A proline in an exposed loop, flanked by arginine and leucine, marks the site on this target, an Rrf2 family transcriptional regulator from Lactobacillales. Nearby lie a short polar loop and a glutamate-rich stretch near the end of the chain.

Target sequence: MKMSQAVEQSLVVLIMLAVQQDNAPVKSHILSSRLEVSESYFKKTMRKLRIAGIVTAIASKEGGFKLARPLHQITLLDVYEAIEGEDSFIHSTQLADRIFKGSDELVKSGTKEVLAIIYDAEQAFKQKLADYTIADILSHIGEESIEAIDWRE

The starting design is an 81-residue minibinder with two helices: SRRELREQLKDAQNDYANTEVLKLIVQNHLRRVERRARRAGRGGRRALREKQRRLRRAIRRYERRLRRERREIRRLRRELA

This is the structural model for those sequences.
């Protein structure tokens, strides 16, 4: 199982916004430049976070992105699901049904057992992500001083 | 409009809550550094005291931010009244 780059980039962006001086909005091109990704790609990621209610966009010449929720109300699962979707990553292609046509008991038993085990693993992964917020991440990083940073410079 | 003012108030309240979380994180960090400084030898205490000064300055910056954000919340509440 792999965490997409977009999930990692989203977590970094949320930390950047959290520590931004005076909670000022930060423009898309500043964020994408700091991440060293194209602005068009980055805007797709930010759209997903906006739709999920994690960030908000301020429409003006001096606008940009801000956090839409308090830091302690944004879980790692919220970020993961905003980017990767809420659907299970486990998909049955029904391949075994096609190959073992006429042997439904074997197909049902074997497929069901394997998918149940993998599904339980997926649920454990999601539960772990749900246990931590962006505030929790910042607390772990805070061994060094968290001083106000102005990314707009 | 009244809807726009309510949205601005929600955003200002989010800003205040986030700044308060950041201040608490830095305050907890300062407490840990102060405890370490009391246990450290003379050489280690110098570096930790400088870290304490930086953390105290950061806390004061967050406190000023909270005062500005509180004023904005009060302003928006008066306009909605």
């Amino acid at each position: 199982m792999k965490m997409s780059q977009a999930v990692e980039q989203s977590l970094v962006v949320l930390i950047m916004l959290a520590v931004q001086q005076d909670n000022a909005p930060v423009k898309s091109h500043i964020l994408s430049s700091r991440l060293e990704v194209s602005e068009s790609y980055f805007k797709k990621t930010m759209r997903k976070l906006r739709i999920a209610g994690i960030v908000t966009a301020i429409a003006s010449k001096e606008g940009g992105f801000k956090l839409a929720r308090p830091l302690h109300q944004i879980t790692l699962l919220d970020v993961y699901e905003a980017i990767e979707g809420e659907d299970s990553f486990i998909h049955s292609t029904q391949l075994a049904d096609r190959i073992f046509k006429g042997s439904d008991e074997l197909v049902k038993s074997g497929t069901k057992e394997v998918l149940a085990i993998i599904y339980d693993a997926e649920q454990a992964f999601k539960q772990k992500l749900a246990d931590y917020t962006i505030a929790d991440i910042l607390s772990h990083i805070g061994e060094e001083s968290i001083e106000a940073i102005d990314w707009r410079e | 409009s009244r809807r726009e003012l309510r949205e601005q108030l929600k955003d200002a309240q989010n800003d205040y809550a986030n700044t308060e979380v950041l201040k608490l994180i830095v305050q907890n960090h300062l407490r840990r550094v102060e405890r370490r400084a009391r246990r450290a030898g003379r050489g280690g205490r110098r570096a930790l005291r400088e870290k304490q000064r930086r953390l105290r300055r950061a806390i004061r910056r967050y406190e000023r931010r909270l005062r500005r954000e509180r004023r904005e919340i009060r302003r928006l509440r008066r306009e909605l009244a």

Its first helix runs past the target's Pro70, Leu71 and Leu138, while the second offers charged side chains to the target's Asp22, Asn23 and Glu147. All structures and binding effects here come from calculation rather than experiment. Each variant mutates the running best binder and is compared with it.

What happens with N14V+H29F, both in the first helix? Predicted affinity is higher, and this becomes the running best. Val14 gives up a hydrogen bond to the backbone of target Ala68 but lies against Ala68, Arg69 and Pro70. Phe29 likewise trades backbone hydrogen bonds for packing on target Glu143 and Ile146. Nonpolar contact may suit both spots, though either mutation could carry the gain.

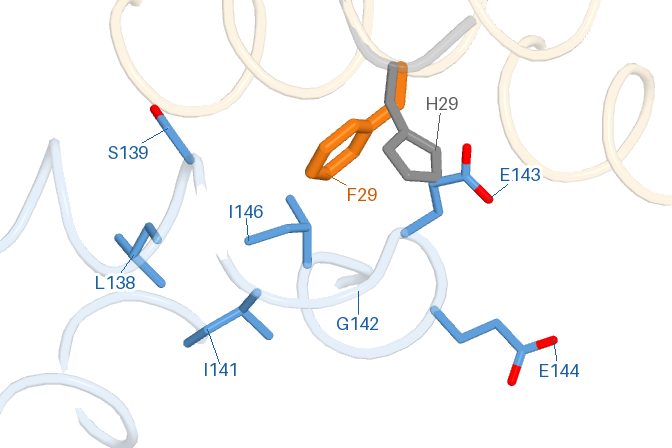
H29F beside target Glu143 and Ile146, with the old side chain gray, the new one orange and target residues blue. Only one of the repeated predictions is pictured each time, with dashes for its possible hydrogen bonds; the text counts only contacts that most of the models share.

How does N18G+F29Y+K51G fare? It is expected to be a much weaker binder, and no reliable pose emerges. Glycine removes Asn18's hydrogen bond to the target's Leu71 backbone and Lys51's salt bridge to target Glu143, while tyrosine adds a hydroxyl near target Ile146. The glycines may also loosen the helices.

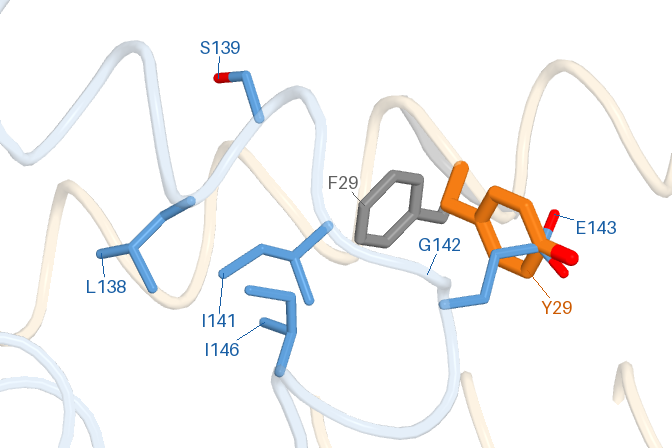
F29Y laid onto the earlier pose, near target Glu143 and Ile146.

And the conservative pair V26I+R36K? The calculation disfavors it and cannot place the binder with confidence. Val26 rests on target Ile146 in the running best, and Arg36 pairs with target Glu143. Extra bulk or lysine's shorter reach could be responsible.

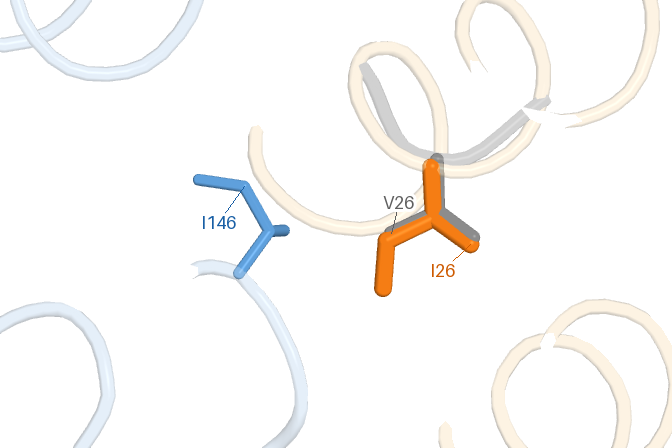
V26I laid onto the earlier pose, beside target Ile146.

What does L22Y+K51H+E69Q do? Predicted affinity is lower. Where Leu22 only grazes the target, Tyr22 hydrogen-bonds to target Asn23 and the Ala18 backbone. However, binder Asp15 and Thr19 lose their hydrogen bonds to that asparagine, as does position 69, and His51 turns a salt bridge with target Glu143 into a hydrogen bond. The new contacts seem not to repay the old.

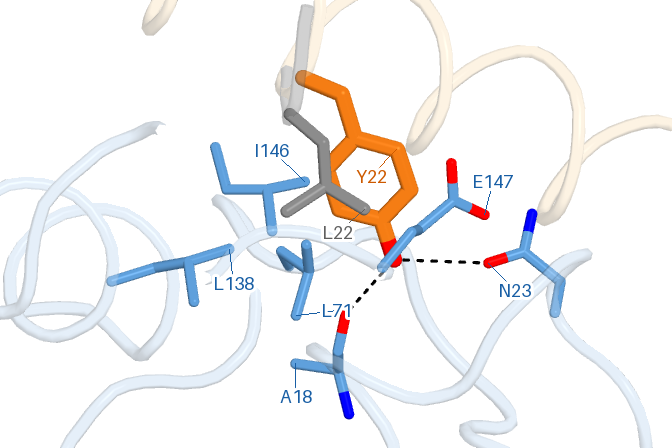
L22Y among target Ala18, Asn23, Leu71 and Ile146.

Next, what of N18H+F29A+E69R? This is expected to be a weaker binder. His18 bonds to the backbone of target Ala18 instead of Leu71, and Ala29 no longer reaches target Ile146. Arg69 drops the glutamate's hydrogen bond to target Asn23, and binder Asp15 loses hold of it too. Any of these losses could matter.

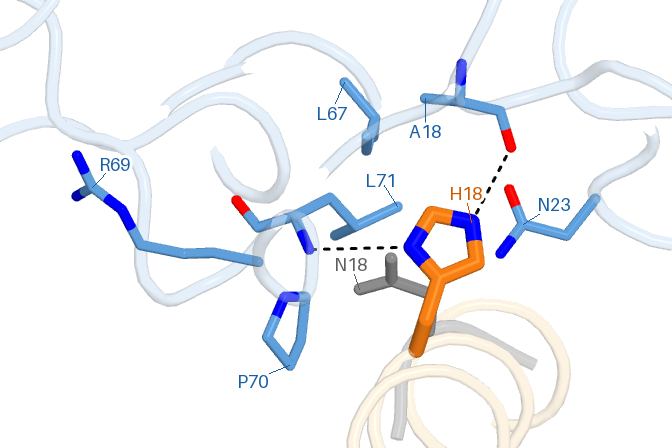
N18H near target Ala18, Pro70 and Leu71.

Where does D15N+L55F lead? It is strongly disfavored by the calculation, with no dependable pose. Asp15 contacts target Asn23 and forms a salt bridge with target Lys66, which neutral asparagine cannot keep. That is a plausible cause, although Phe55 also adds a ring where leucine only brushes target Glu143.

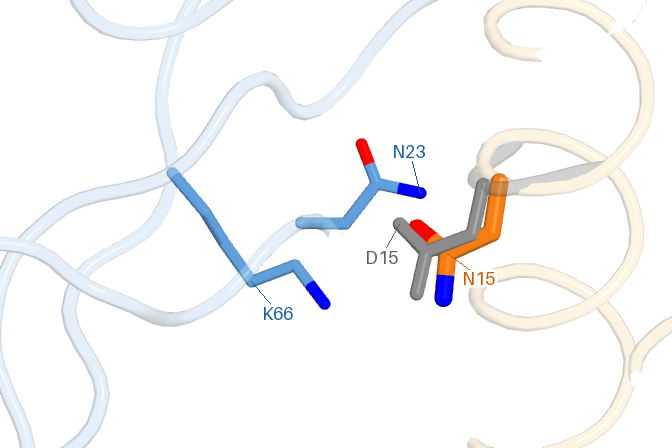
D15N beside target Asn23 and Lys66.

How about K10L+L22F+R68K? Predicted affinity is far lower, and the binder's placement is uncertain. Lys10 and Leu22 make only light contact in the running best, whereas Arg68 pairs with target Asp22. A rigid ring may fit poorly between target Ala18, Leu71 and Leu138, or lysine may hold the aspartate less well.

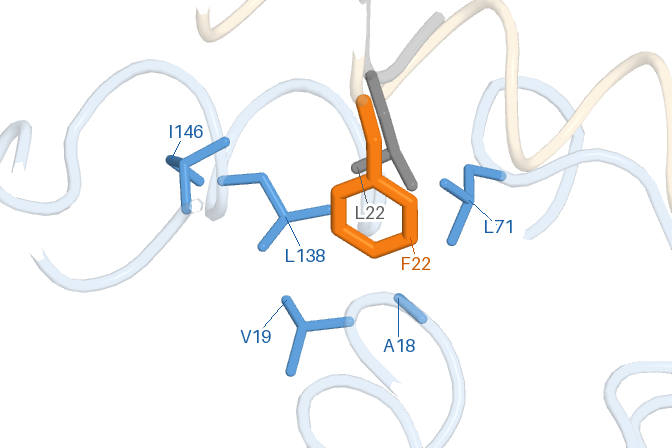
L22F laid onto the earlier pose, among target Ala18, Leu71 and Leu138.

What follows from K10Y+R65Q, a mutation in each helix? The calculation favors it, making it the running best. Tyr10 lightly touches target Ala68, Arg69 and Pro70, where lysine skims only Ala68. Gln65 stays against target Asp22 but gives up a hydrogen bond to target Asn23. These small shifts do not clearly explain the gain.

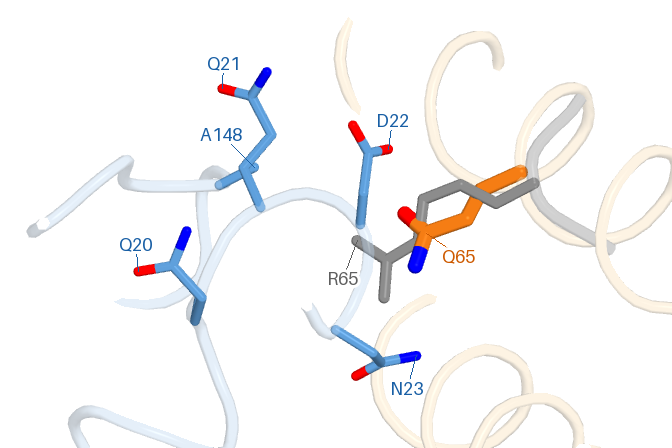
R65Q beside target Asp22 and Asn23.

What comes of the two phenylalanines in D15F+L22F? A much weaker binder is expected, with no trustworthy pose. Phe15 cannot replace the aspartate's salt bridge to target Lys66, and Phe22 again puts a ring near target Leu71. Both positions have changed in earlier disfavored variants, so the blame remains shared.

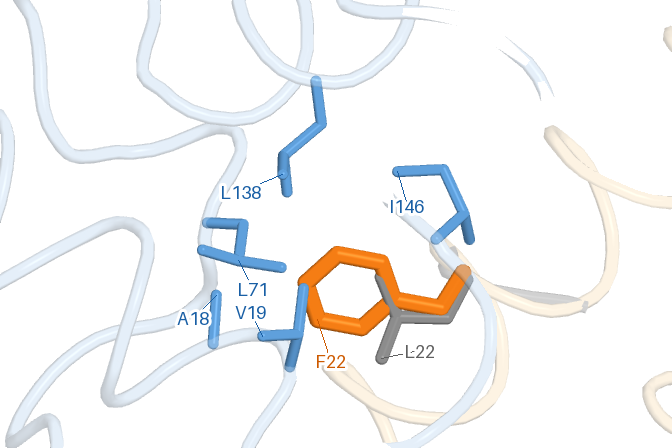
L22F laid onto the earlier pose, near target Leu71, Leu138 and Ile146.

How does R54K+R68E play out on the second helix? Predicted affinity drops. Arg54's salt bridge to target Glu147 fades to a slight touch with lysine, and Glu68 loses the pairing with target Asp22, which it would tend to repel. These acidic residues appear to prefer arginine partners.

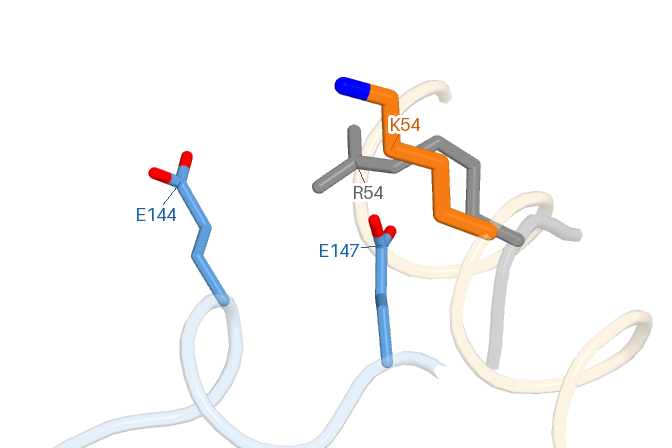
R54K near target Glu144 and Glu147.

What is the effect of V26I+Q65T? Predicted affinity is about the same, so the running best stands. Ile26 sits on target Ile146 as valine does, and Thr65 hydrogen-bonds to target Asp22 where glutamine packs against it. Isoleucine seems tolerable here, which points tentatively to R36K in the earlier pairing.

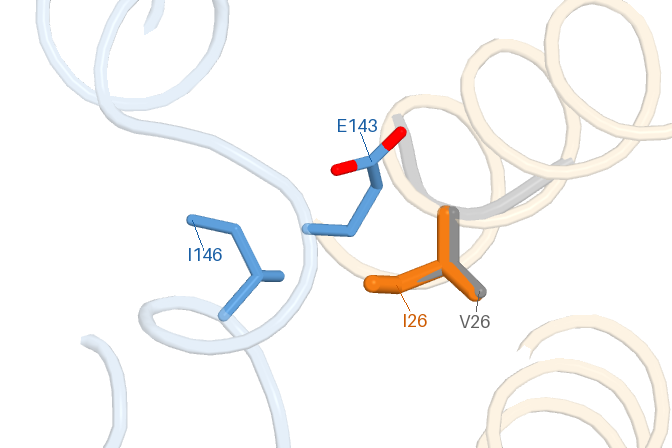
V26I near target Glu143 and Ile146.

And L22T+R54K+E69I? The calculation strongly disfavors it and finds no convincing pose. Thr22 shortens a side chain lying near target Leu71 and Ile146, Lys54 replaces the arginine paired with target Glu147, and Ile69 cannot hydrogen-bond to target Asn23. Several losses may be adding up.

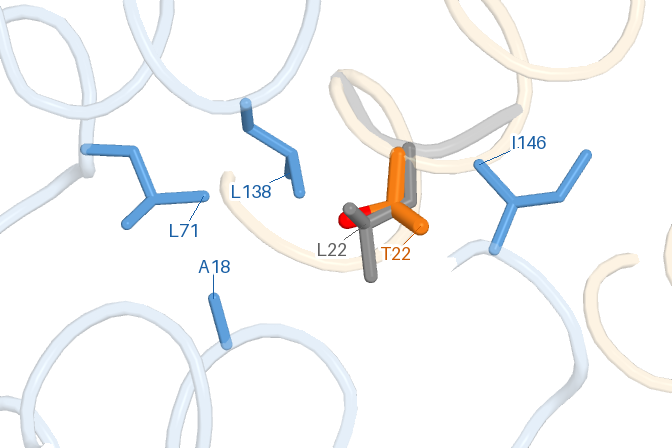
L22T among target Ala18, Leu71, Leu138 and Ile146.

What does D15L+R68N bring? It is expected to be a weaker binder, and it docks differently. Leu15 leaves target Asn23 and Lys66 and merely grazes target Glu8, while Asn68 loses the salt bridge to target Asp22. Those charge pairs probably help set the binder's orientation.

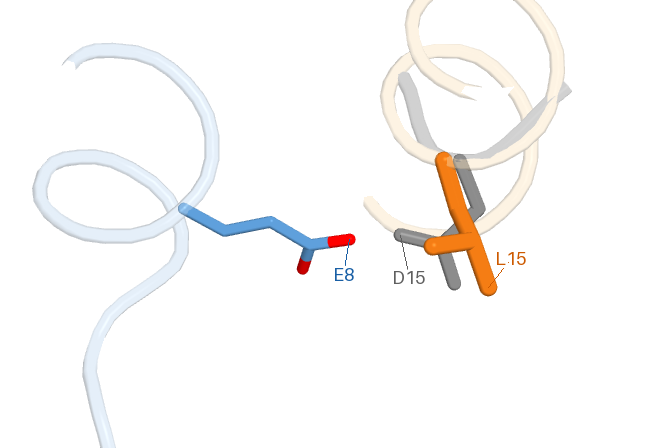
D15L near target Glu8, with the old binder laid onto the new pose.

How does Y10F+L22K+R77E compare? The calculation sees little difference, and it is not kept. Phe10 brushes only target Ala68, and position 77 has no steady contact either way. Lys22 hydrogen-bonds to target Asn23 and the Ala18 backbone, suggesting that a flexible polar chain can stand in for leucine.

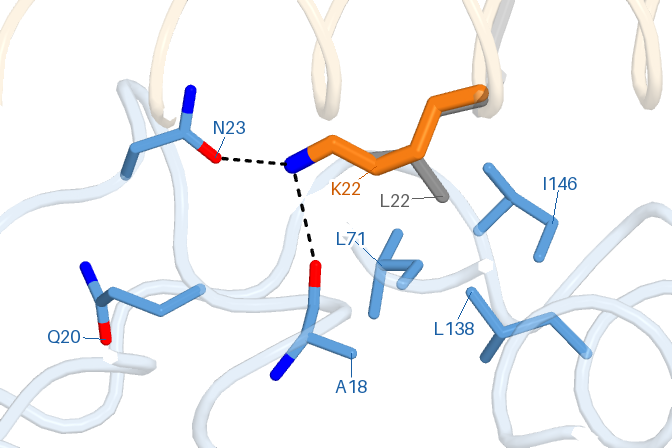
L22K near target Ala18, Asn23 and Leu71.

What about D11Y+V26A? Predicted affinity rises, and this becomes the running best. Asp11 has no lasting contact, but Tyr11 packs against target Thr56 and Ala68, and binder Tyr10 gains a hydrogen bond to the Ala68 backbone. Ala26 still touches target Ile146. The newly covered surface is a likely explanation, though neither mutation is tried alone.

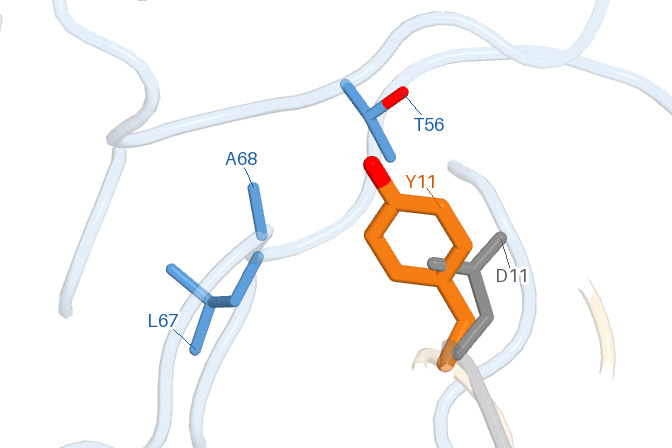
D11Y beside target Thr56, Leu67 and Ala68.

What happens with A17I+R32K+L55N? It is expected to be a stronger binder and is carried forward. Ile17 presents a larger nonpolar side chain to target Pro70, and Asn55 swaps packing on target Glu143 for a hydrogen bond to the Glu144 backbone. Lys32, like the arginine, hardly touches the target. Binder Asn18 also gains a bond to the target's Arg69 backbone, so the credit cannot be assigned.

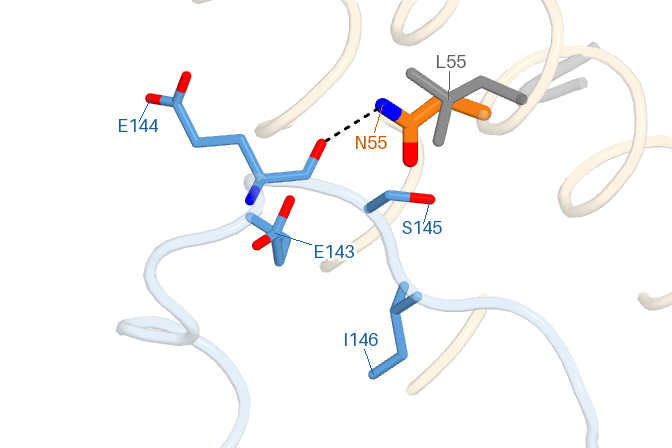
L55N near target Glu143, Glu144 and Ser145.

That variant is the overall best, carrying K10Y+D11Y+N14V+A17I+V26A+H29F+R32K+L55N+R65Q. Its predicted affinity is far higher than the starting design's, and its interface is modelled with confidence.

Final sequence: SRRELREQLYYAQVDYINTEVLKLIAQNFLRKVERRARRAGRGGRRALREKQRRNRRAIRRYERQLRRERREIRRLRRELA

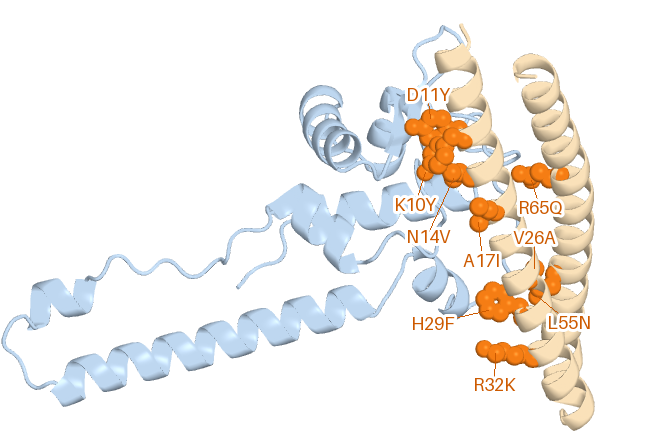
The final complex, with the target pale blue, the binder pale orange and side chains that differ from the start as orange spheres.

For this target, the predictions favor a first helix that covers the surface from Thr56 to Pro70 with tyrosines at binder positions 10 and 11 and branched nonpolar residues at 14 and 17. Binder Asn18 bonds to the backbone around that proline, while Val21, Ile25 and Phe29 cover target Leu71, Leu138 and Ile146. Polar pairs complete the interface: binder Asp15 with target Lys66 and Asn23, binder Thr19 and Glu69 with Asn23, binder Arg68 with target Asp22, and binder Arg36, Arg54, Asn55 and Arg57 along target Glu144 to Glu147.

Positions 26 and 65 appear flexible, and 22 accepts leucine or lysine. Since mutations always come in groups, the warnings are inferences, but the predictions argue against removing the charge at 15, placing a ring at 22, putting glycines in the helices, or replacing Asn18, Phe29, Glu69 or the arginines at 36, 54 and 68.